# Designing a minibinder against cyanobacterial CheW

The target was CheW from Cyanophyceae, an adaptor protein of bacterial chemotaxis signaling, and the sequence used may cover only one domain.

Target sequence: MIASEGFDPIEETEKLQHATDGNAVQFLLFGQGESQFAIDLMSVREVLFLRQQSICAVPNTLPYLIGLTNLRGEILAVADFGRFMGAEPVDPDSPQSRILVVEVPNGNNNALSNVRMGLALSRVYGVISVNRDRIVSSIDVSEEVAPFLRGLYDLNGSLVMILDIEALAQSERW

Its site lay mostly on beta strands, including residues 24–28, 45–49 and 124–129, with L41 and M42 in a neighboring helix. The binder was a 79-residue miniprotein.

Starting binder: SNNPNLEIDLGVRVYEKDGKKVPELTFKISVDGKDYEFTASKETSEKELEKLKKDVDDAEIDEDVKENVKQSFDNLLEN

Predicted structure:
């Protein structure tokens, strides 16, 4: 399509395809400390209250692993998102603290078993609509954070760190 | 909003229906002894969304909270 800005192609078929795929992608906006982050909403299975979960600490393990919990018969590892990102730890006694239960495809092996993890964090704000083409390279972020960002996004003058959930799931920090 | 008796809980579930993921967003709001619950999913119709927004507008909740709730639902249903 070359430079024909008034042109109106067969709209019904293209509308159905665009409406199904869309340029806008829904992200869950959340906070940790004074920073804002977002994650692809379709990677989230559910949001739990942190203080309502019985989490069993695992001795002599990763410093960011809070522990394991039983979620409807399946074991879920729960990480402190603040510690994982080299920032302030989550407050387990705050009524606003949440666990994001996230699930990503495990593209590496046998398939197609998904990886599930819990990310404990300070609060969840809501859903935002993100134009992926406006995510820019993460410049001036710490080396602790940069490997886990897809990029930065300007949300009405506020800077939001867009997570790369596959990078988090595959991190050697687990 | 500076109301010390305000609690806002955002629940998210993403379930599968007919091979599609369907996110569902629930706001549970407790303020001054009143409890509200507003829920929408990716399958909520425009008519249902307009009624839900009216219910949000009619609630005795601070305007900035109402706007956050309505904007999150609009974003959820944006294509």
């Amino acid at each position: 399509m070359i430079a024909s800005e008034g042109f109106d192609p067969i709209e019904e078929t293209e509308k159905l395809q665009h409406a199904t795929d869309g340029n806008a992608v829904q992200f869950l906006l959340f906070g940790q400390g004074e920073s804002q982050f977002a994650i692809d909403l379709m990677s989230v299975r559910e949001v739990l209250f942190l203080r309502q979960q019985s989490i069993c600490a695992v001795p002599n393990t990763l410093p960011y692993l809070i522990g394991l919990t039983n979620l409807r018969g399946e074991i879920l590892a729960v990480a402190d998102f603040g510690r994982f990102m080299g920032a302030e730890p989550v407050d387990p006694d705050s009524p606003q603290s949440r666990i994001l239960v996230v699930e990503v495809p495990n593209g590496n092996n046998n398939a197609l078993s998904n990886v599930r993890m819990g990310l404990a964090l300070s609060r969840v704000y809501g859903v935002i609509s993100v134009n992926r083409d406006r995510i820019v390279s993460s410049i001036d972020v710490s080396e602790e954070v940069a490997p886990f960002l897809r990029g930065l996004y300007d949300l009405n003058g506020s800077l939001v760190m867009i997570l790369d959930i596959e990078a988090l799931a595959q991190s050697e920090r687990w | 909003s500076n109301n010390p008796n305000l609690e806002i809980d955002l629940g998210v579930r993403v379930y599968e229906k007919d091979g599609k993921k369907v996110p569902e967003l629930t706001f549970k709001i407790s303020v001054d002894g009143k409890d509200y619950e507003f829920t929408a999913s990716k399958e909520t119709s425009e008519k249902e969304l307009e009624k839900l927004k009216k219910d949000v507008d009619d609630a005795e909740i601070d305007e900035d909270v109402k706007e956050n709730v309505k904007q999150s639902f609009d974003n959820l249903l944006e294509n």

All structures and effects here were computed rather than measured, each outcome resting on a score for the predicted interface. Every variant was made from, and compared with, the best design so far, called the baseline.

## The binder's strands and the residues around them

The first variant, L25->F + L76->V, was predicted to bind worse and was dropped. L25, on the binder's second strand, had rested against target V127, while L76, on its second helix, had grazed target Q26, L41 and V127. The variant could not be placed reliably. The larger ring may have crowded V127, though the paired replacements could not be separated.

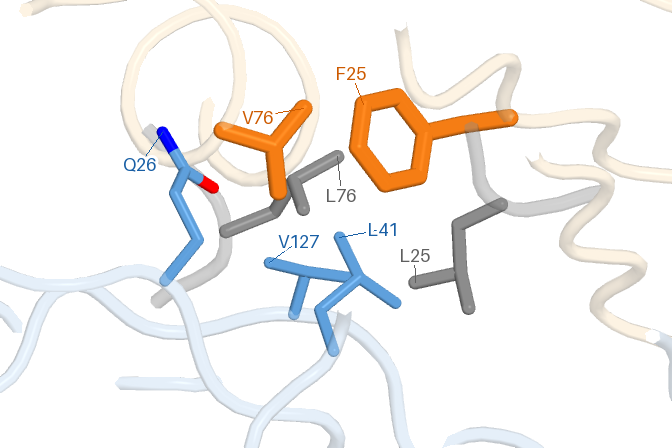
Binder L25->F + L76->V near target Q26, L41 and V127, with old side chains gray, new ones orange and target residues blue. Each close-up shows one of several predicted models, with close polar atoms joined by dashes; some don't hold up in repeat predictions, and the text doesn't count them.

With R13->K, on the binder's first strand, computed binding went up, and this became the baseline. Arginine had brushed target R45 and E46, whereas lysine brushed only R45. The pose shifted, and binder V14 stopped packing on target V44. These contacts did not account for the gain.

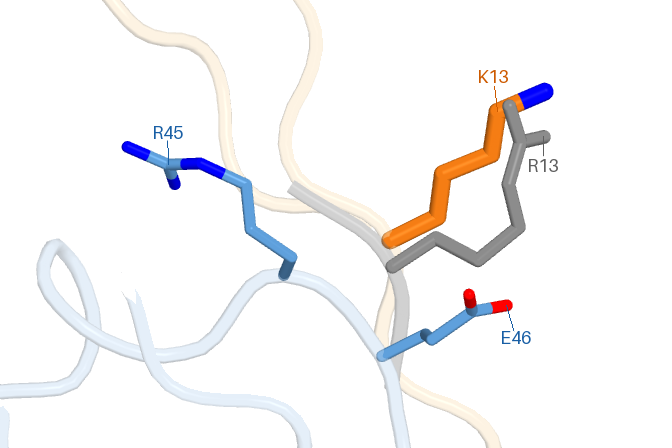
Binder R13->K beside target R45 and E46.

K42->H, in a binder loop, was far inferior by the score and was discarded. Lysine had only skimmed target Q26, and the histidine variant had no dependable pose. So faint a contact did not explain so large a loss.

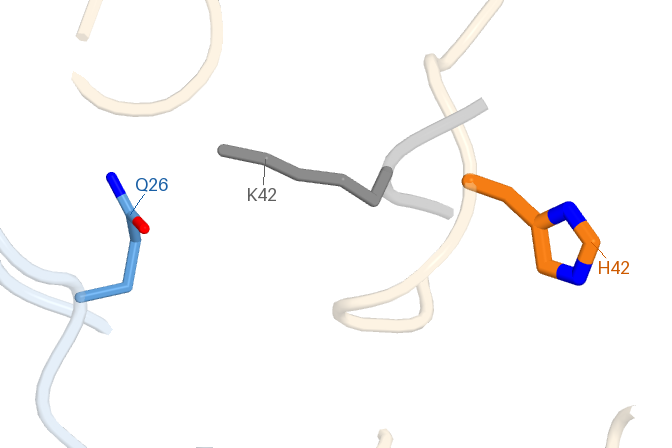
Binder K42->H near target Q26, with the variant laid onto the earlier pose.

P23->V sent computed binding sharply down and was also set aside. This proline, on the binder's second strand, had nestled against target L41 and M42, and with valine the docking became uncertain. Both side chains are small and nonpolar, so proline's ring shape or its constraint on the backbone probably mattered.

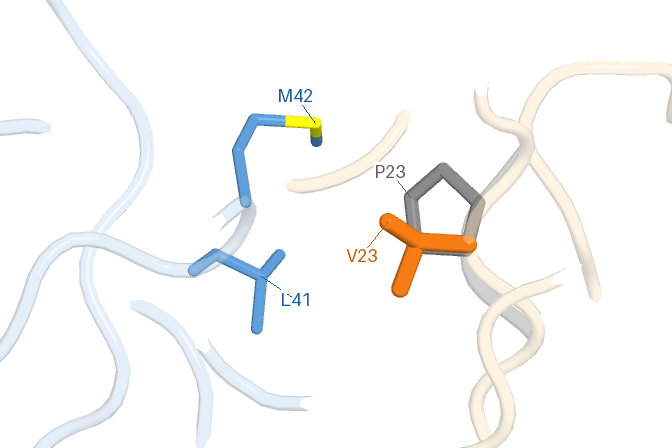
Binder P23->V against target L41 and M42.

D9->V + K13->R, both on the first strand, was predicted to bind worse, leaving the baseline unchanged. D9 had packed on target F49 and K13 had grazed target R45, but the variant gave no trustworthy complex. Valine could not make the salt bridge to target R98 seen in the starting design. However, the variant also undid the favorable R13->K, so D9->V could not be blamed alone.

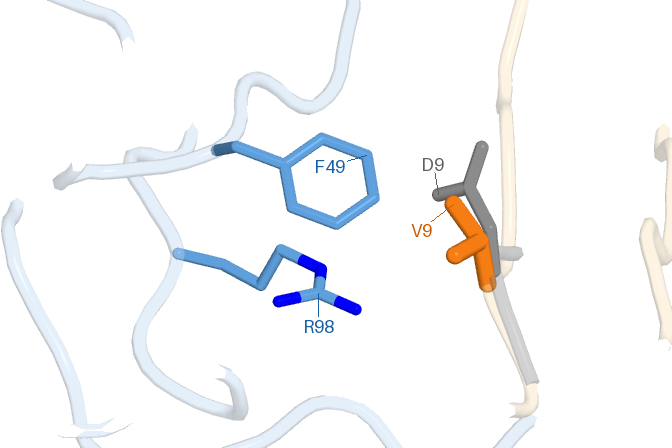
Binder D9->V near target F49 and R98, with the variant laid onto the earlier pose.

For V12->T + S72->D, computed binding fell steeply, and neither replacement was kept. V12, on the first strand, had packed on target V47, and S72, on the second helix, had hydrogen-bonded to the backbone of target V127. The new arrangement was unresolved. Threonine may have been too polar for V47, and aspartate, which normally cannot donate a side-chain hydrogen bond, may have suited the V127 backbone poorly.

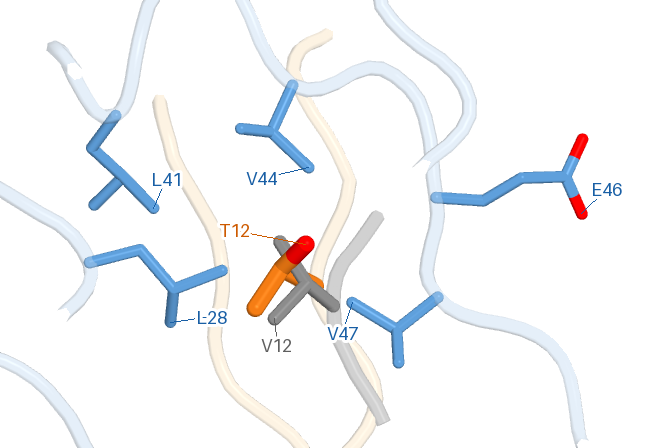
Binder V12->T among target L28, L41, V44, E46 and V47.

## The second helix and its surroundings

V31->Q + N68->S was superior by the score and became the baseline. Position 31, on the second strand, had no lasting target contact in either form. On the helix, N68 had hydrogen-bonded to the backbone of target Y125, while serine made no consistent contact. The pose shifted and binder V14 regained its packing on target V44, which may have outweighed the lost bond.

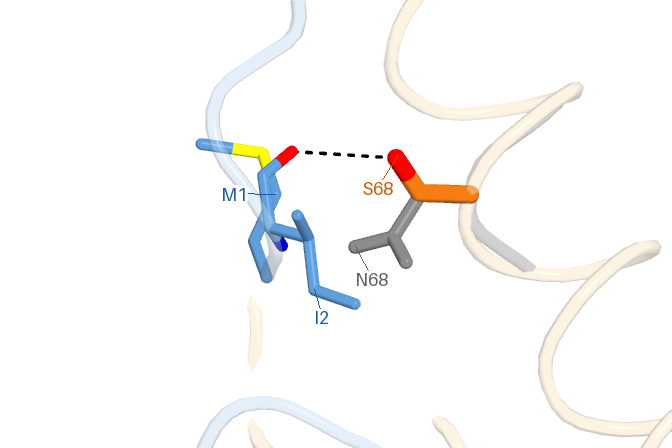
Binder N68->S with target M1 and I2, the old binder laid onto the new pose.

P23->W + E67->Y was predicted to bind far worse and was rejected. The strand proline had packed on target L41 and M42, whereas E67, on the helix, had only brushed target P9. No reliable pose emerged. Since valine at 23 had also fared badly, loss of the proline was the likelier cause, perhaps aggravated by tryptophan's bulk.

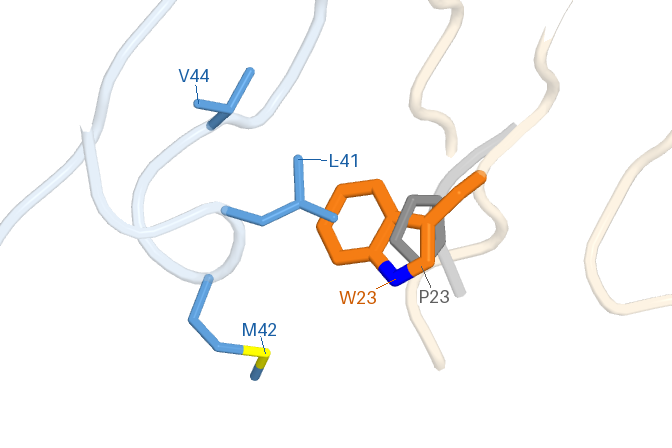
Binder P23->W near target L41, M42 and V44.

Computed binding rose with S72->N, which was carried forward. Like serine, asparagine hydrogen-bonded from the helix to the backbone of target V127. The pose shifted: binder K42 gained a hydrogen bond to target Q26 and binder E78 packed on target A24, while binder L10 left target V124. The longer amide may have preserved the backbone bond at a spacing that suited these other contacts.

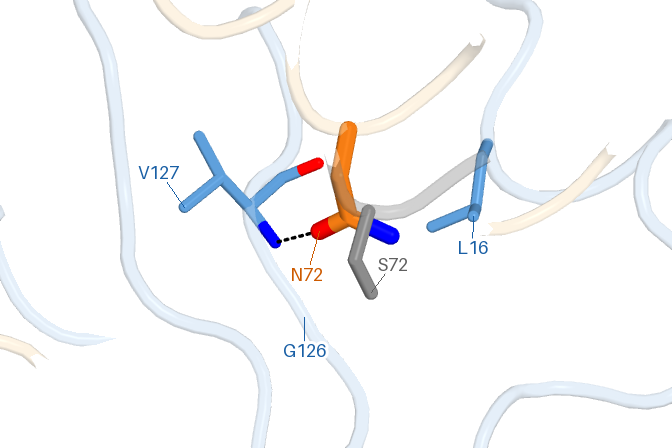
Binder S72->N with target L16, G126 and V127.

Next door on the helix, Q71->K was inferior by the score and was not retained. Glutamine had lain against target T13, L16 and Q17 and hydrogen-bonded to Q17. Lysine held none of these contacts, suggesting that a neutral amide suited this partly nonpolar patch better than a charged amine.

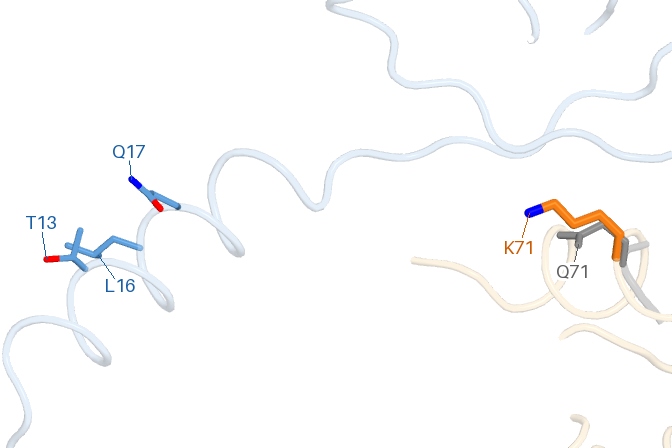
Binder Q71->K beside target T13, L16 and Q17.

## The binder's tail and neighboring contacts

Q71->K + E78->Q was predicted to bind worse, so the baseline stood. K71 again lost the contacts with target T13, L16 and Q17. In the binder's tail, E78 had hydrogen-bonded to target T20 and S129, packed on A24 and bonded through its own backbone to Q26. Glutamine kept only the S129 bond. Because Q71->K had been unfavorable alone, this result said little about E78->Q.

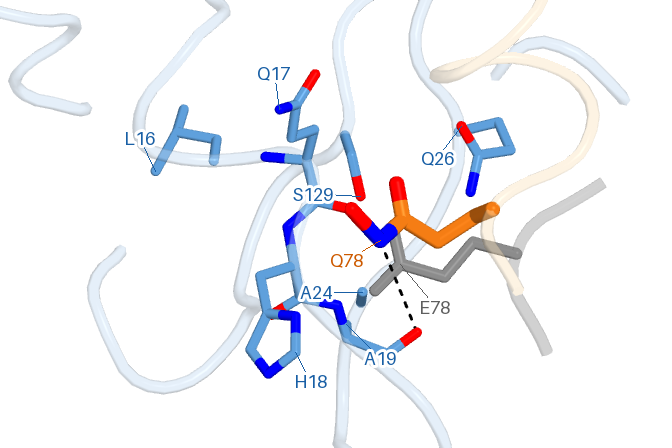
Binder E78->Q near target A24, Q26 and S129.

I8->Q + E78->Q was predicted to bind better and became the baseline. I8, on the first strand, had made backbone hydrogen bonds with target E5 and F7 and packed on F7 and P9, while Q8 had no persistent partner. In the shifted pose, Q78 kept the bonds to target Q26 and S129 but not the contacts with T20 and A24. The lost contacts did not explain the improvement, though they suggested that holding the target's extreme N-terminus was unnecessary.

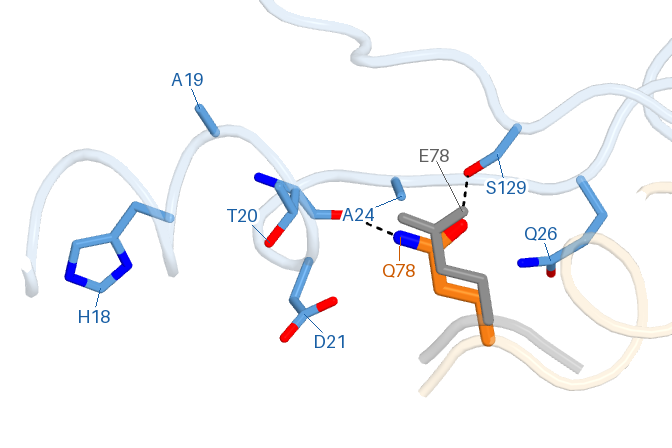
Binder E78->Q among target T20, A24, Q26 and S129.

With P23->D + N75->S, computed binding dropped a long way, and the pair was discarded. P23 had packed on target L41 and M42. N75, on the helix, had hydrogen-bonded to target Q26 and the V127 backbone and packed along V127, I128 and S129. The binder now docked differently, with D23 against target E74 and I75, and S75 grazing target C56 and N70. Putting a charge against a nonpolar patch while shortening a well-connected side chain plausibly undermined the original pose.

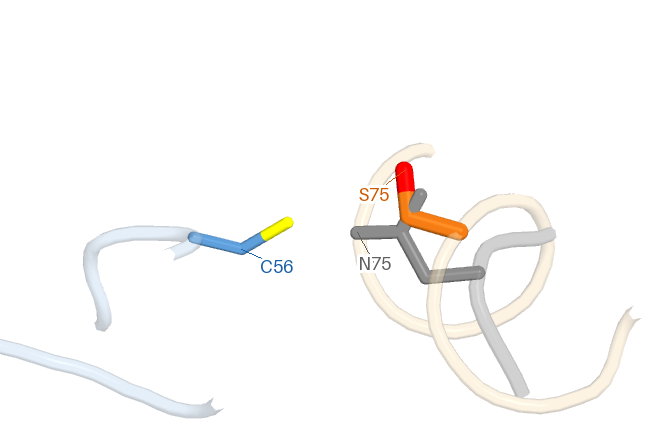
Binder N75->S with target C56, the old binder laid onto the new pose.

N72->M + N75->S, both on the helix, was far inferior by the score and went no further. Methionine packed on target G126 and V127 but lacked asparagine's hydrogen bond to the V127 backbone. S75 retained its backbone bond to target Q26 and its packing on I128, but it too lost the V127 bond. Added nonpolar contact apparently could not make up for the missing polar ones.

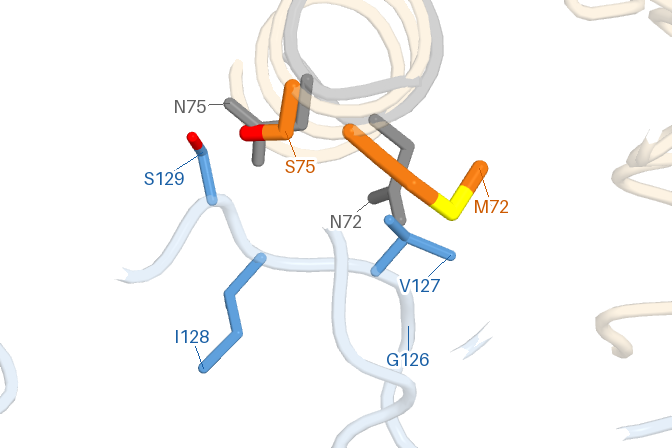
Binder N72->M + N75->S along target G126, V127, I128 and S129.

K42->T + N79->Q raised computed binding and was adopted. In the loop, lysine's hydrogen bond to target Q26 gave way to a light touch from threonine, and the binder's last residue lost its faint contact with target D21. Binder L76 now made a backbone hydrogen bond to Q26, in place of those from N75 and Q78. The Q78 side chain left target S129 to pack on and hydrogen-bond with Q26. This rearrangement may have produced the gain, but neither replacement was tested alone.

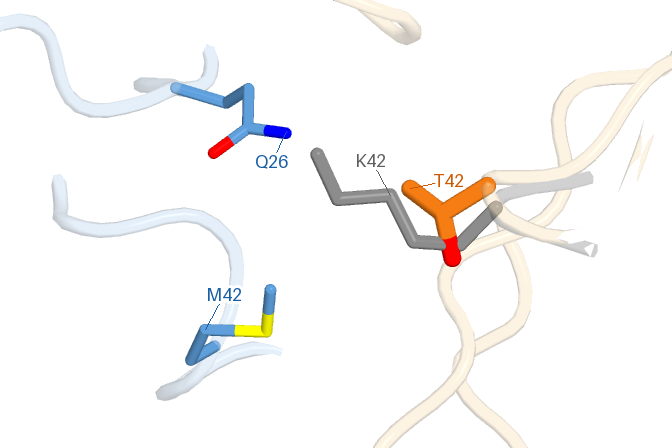
Binder K42->T near target Q26 and M42.

## Nonpolar side chains on the binder's strands

L25->W was predicted to bind much worse, and leucine stayed. It had packed from the second strand onto target V127, whereas the tryptophan variant could not be docked with confidence. Together with the earlier phenylalanine variant, this suggested too little room for an aromatic ring.

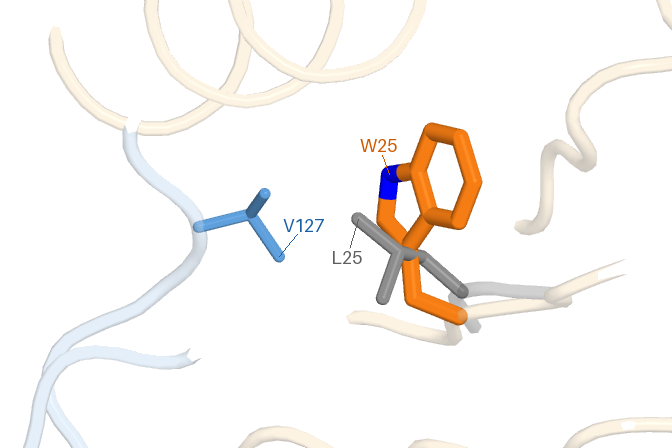
Binder L25->W beside target V127.

L10->I + E16->D, both on the first strand, left computed binding essentially unchanged, and the baseline was kept. Leucine had packed on target G126, while isoleucine lightly touched V124, Y125 and G126. Position 16 had no stable target contact either way, and binder K13 gained packing on target E46. These conservative changes appeared to be tolerated.

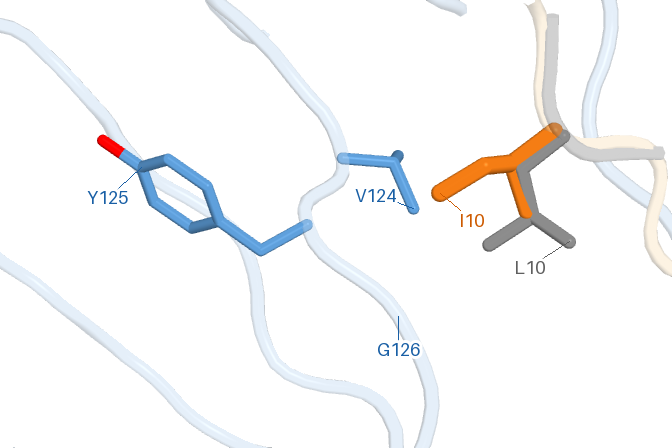
Binder L10->I beside target V124, Y125 and G126.

V12->D + V14->L was far inferior by the score and was abandoned. These first-strand valines had paired backbone to backbone with target V47 and R45, and packed on V47 and V44, respectively. The variant had no credible pose. A charge against V47 would be costly, consistent with the poor result when threonine occupied position 12, although neither replacement there was isolated.

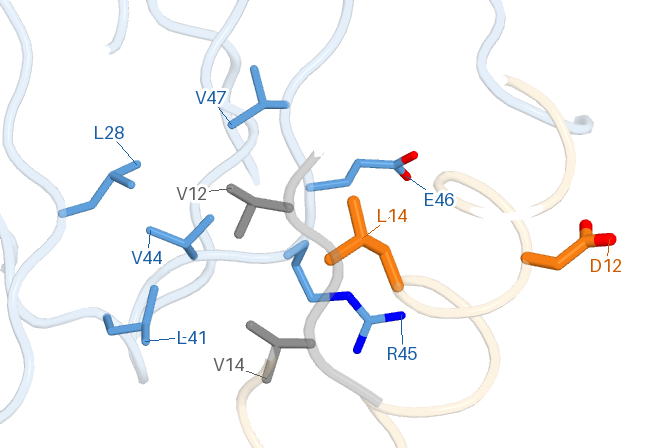
Binder V12->D + V14->L near target V44, R45 and V47, with the variant laid onto the earlier pose.

## What the site favored

The best design carried I8->Q + R13->K + V31->Q + K42->T + N68->S + S72->N + E78->Q + N79->Q. It was predicted to bind far better than the start, with a confidently modelled interface.

Final binder: SNNPNLEQDLGVKVYEKDGKKVPELTFKISQDGKDYEFTASTETSEKELEKLKKDVDDAEIDEDVKESVKQNFDNLLQQ

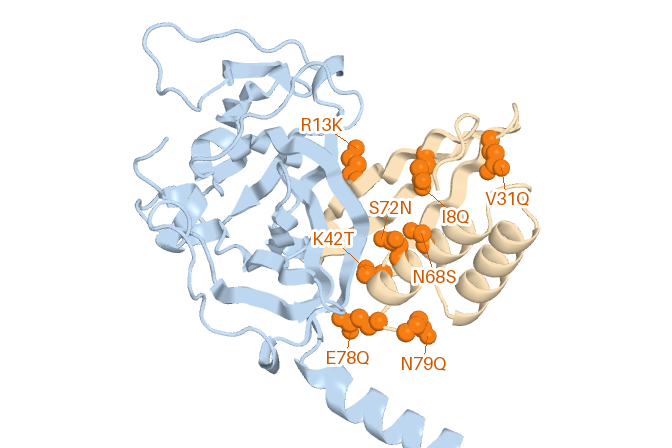
The final complex, with the target pale blue, the binder pale orange and side chains that differ from the start as orange spheres.

The predictions favored a binder strand paired with target R45 and V47, with valines at 12 and 14 covering V47 and V44. Nearby, binder D9 packed on target F49 and formed a salt bridge with R98, while position 10 accepted leucine or isoleucine beside target G126. On the second strand, the preference was for proline at 23 against target L41 and M42, with K21 also engaging M42, and for leucine at 25 against target V127.

The rest of the modelled interface was largely polar. Binder asparagines at 72 and 75 hydrogen-bonded to the target's V127 backbone, while the L76 backbone and the Q78 side chain held target Q26. The predictions argued against replacing P23, putting aromatics at 25 or polar groups at 12, using histidine at 42 or lysine at 71, and giving up the hydrogen bonds to V127, although several of these lessons rested on paired replacements.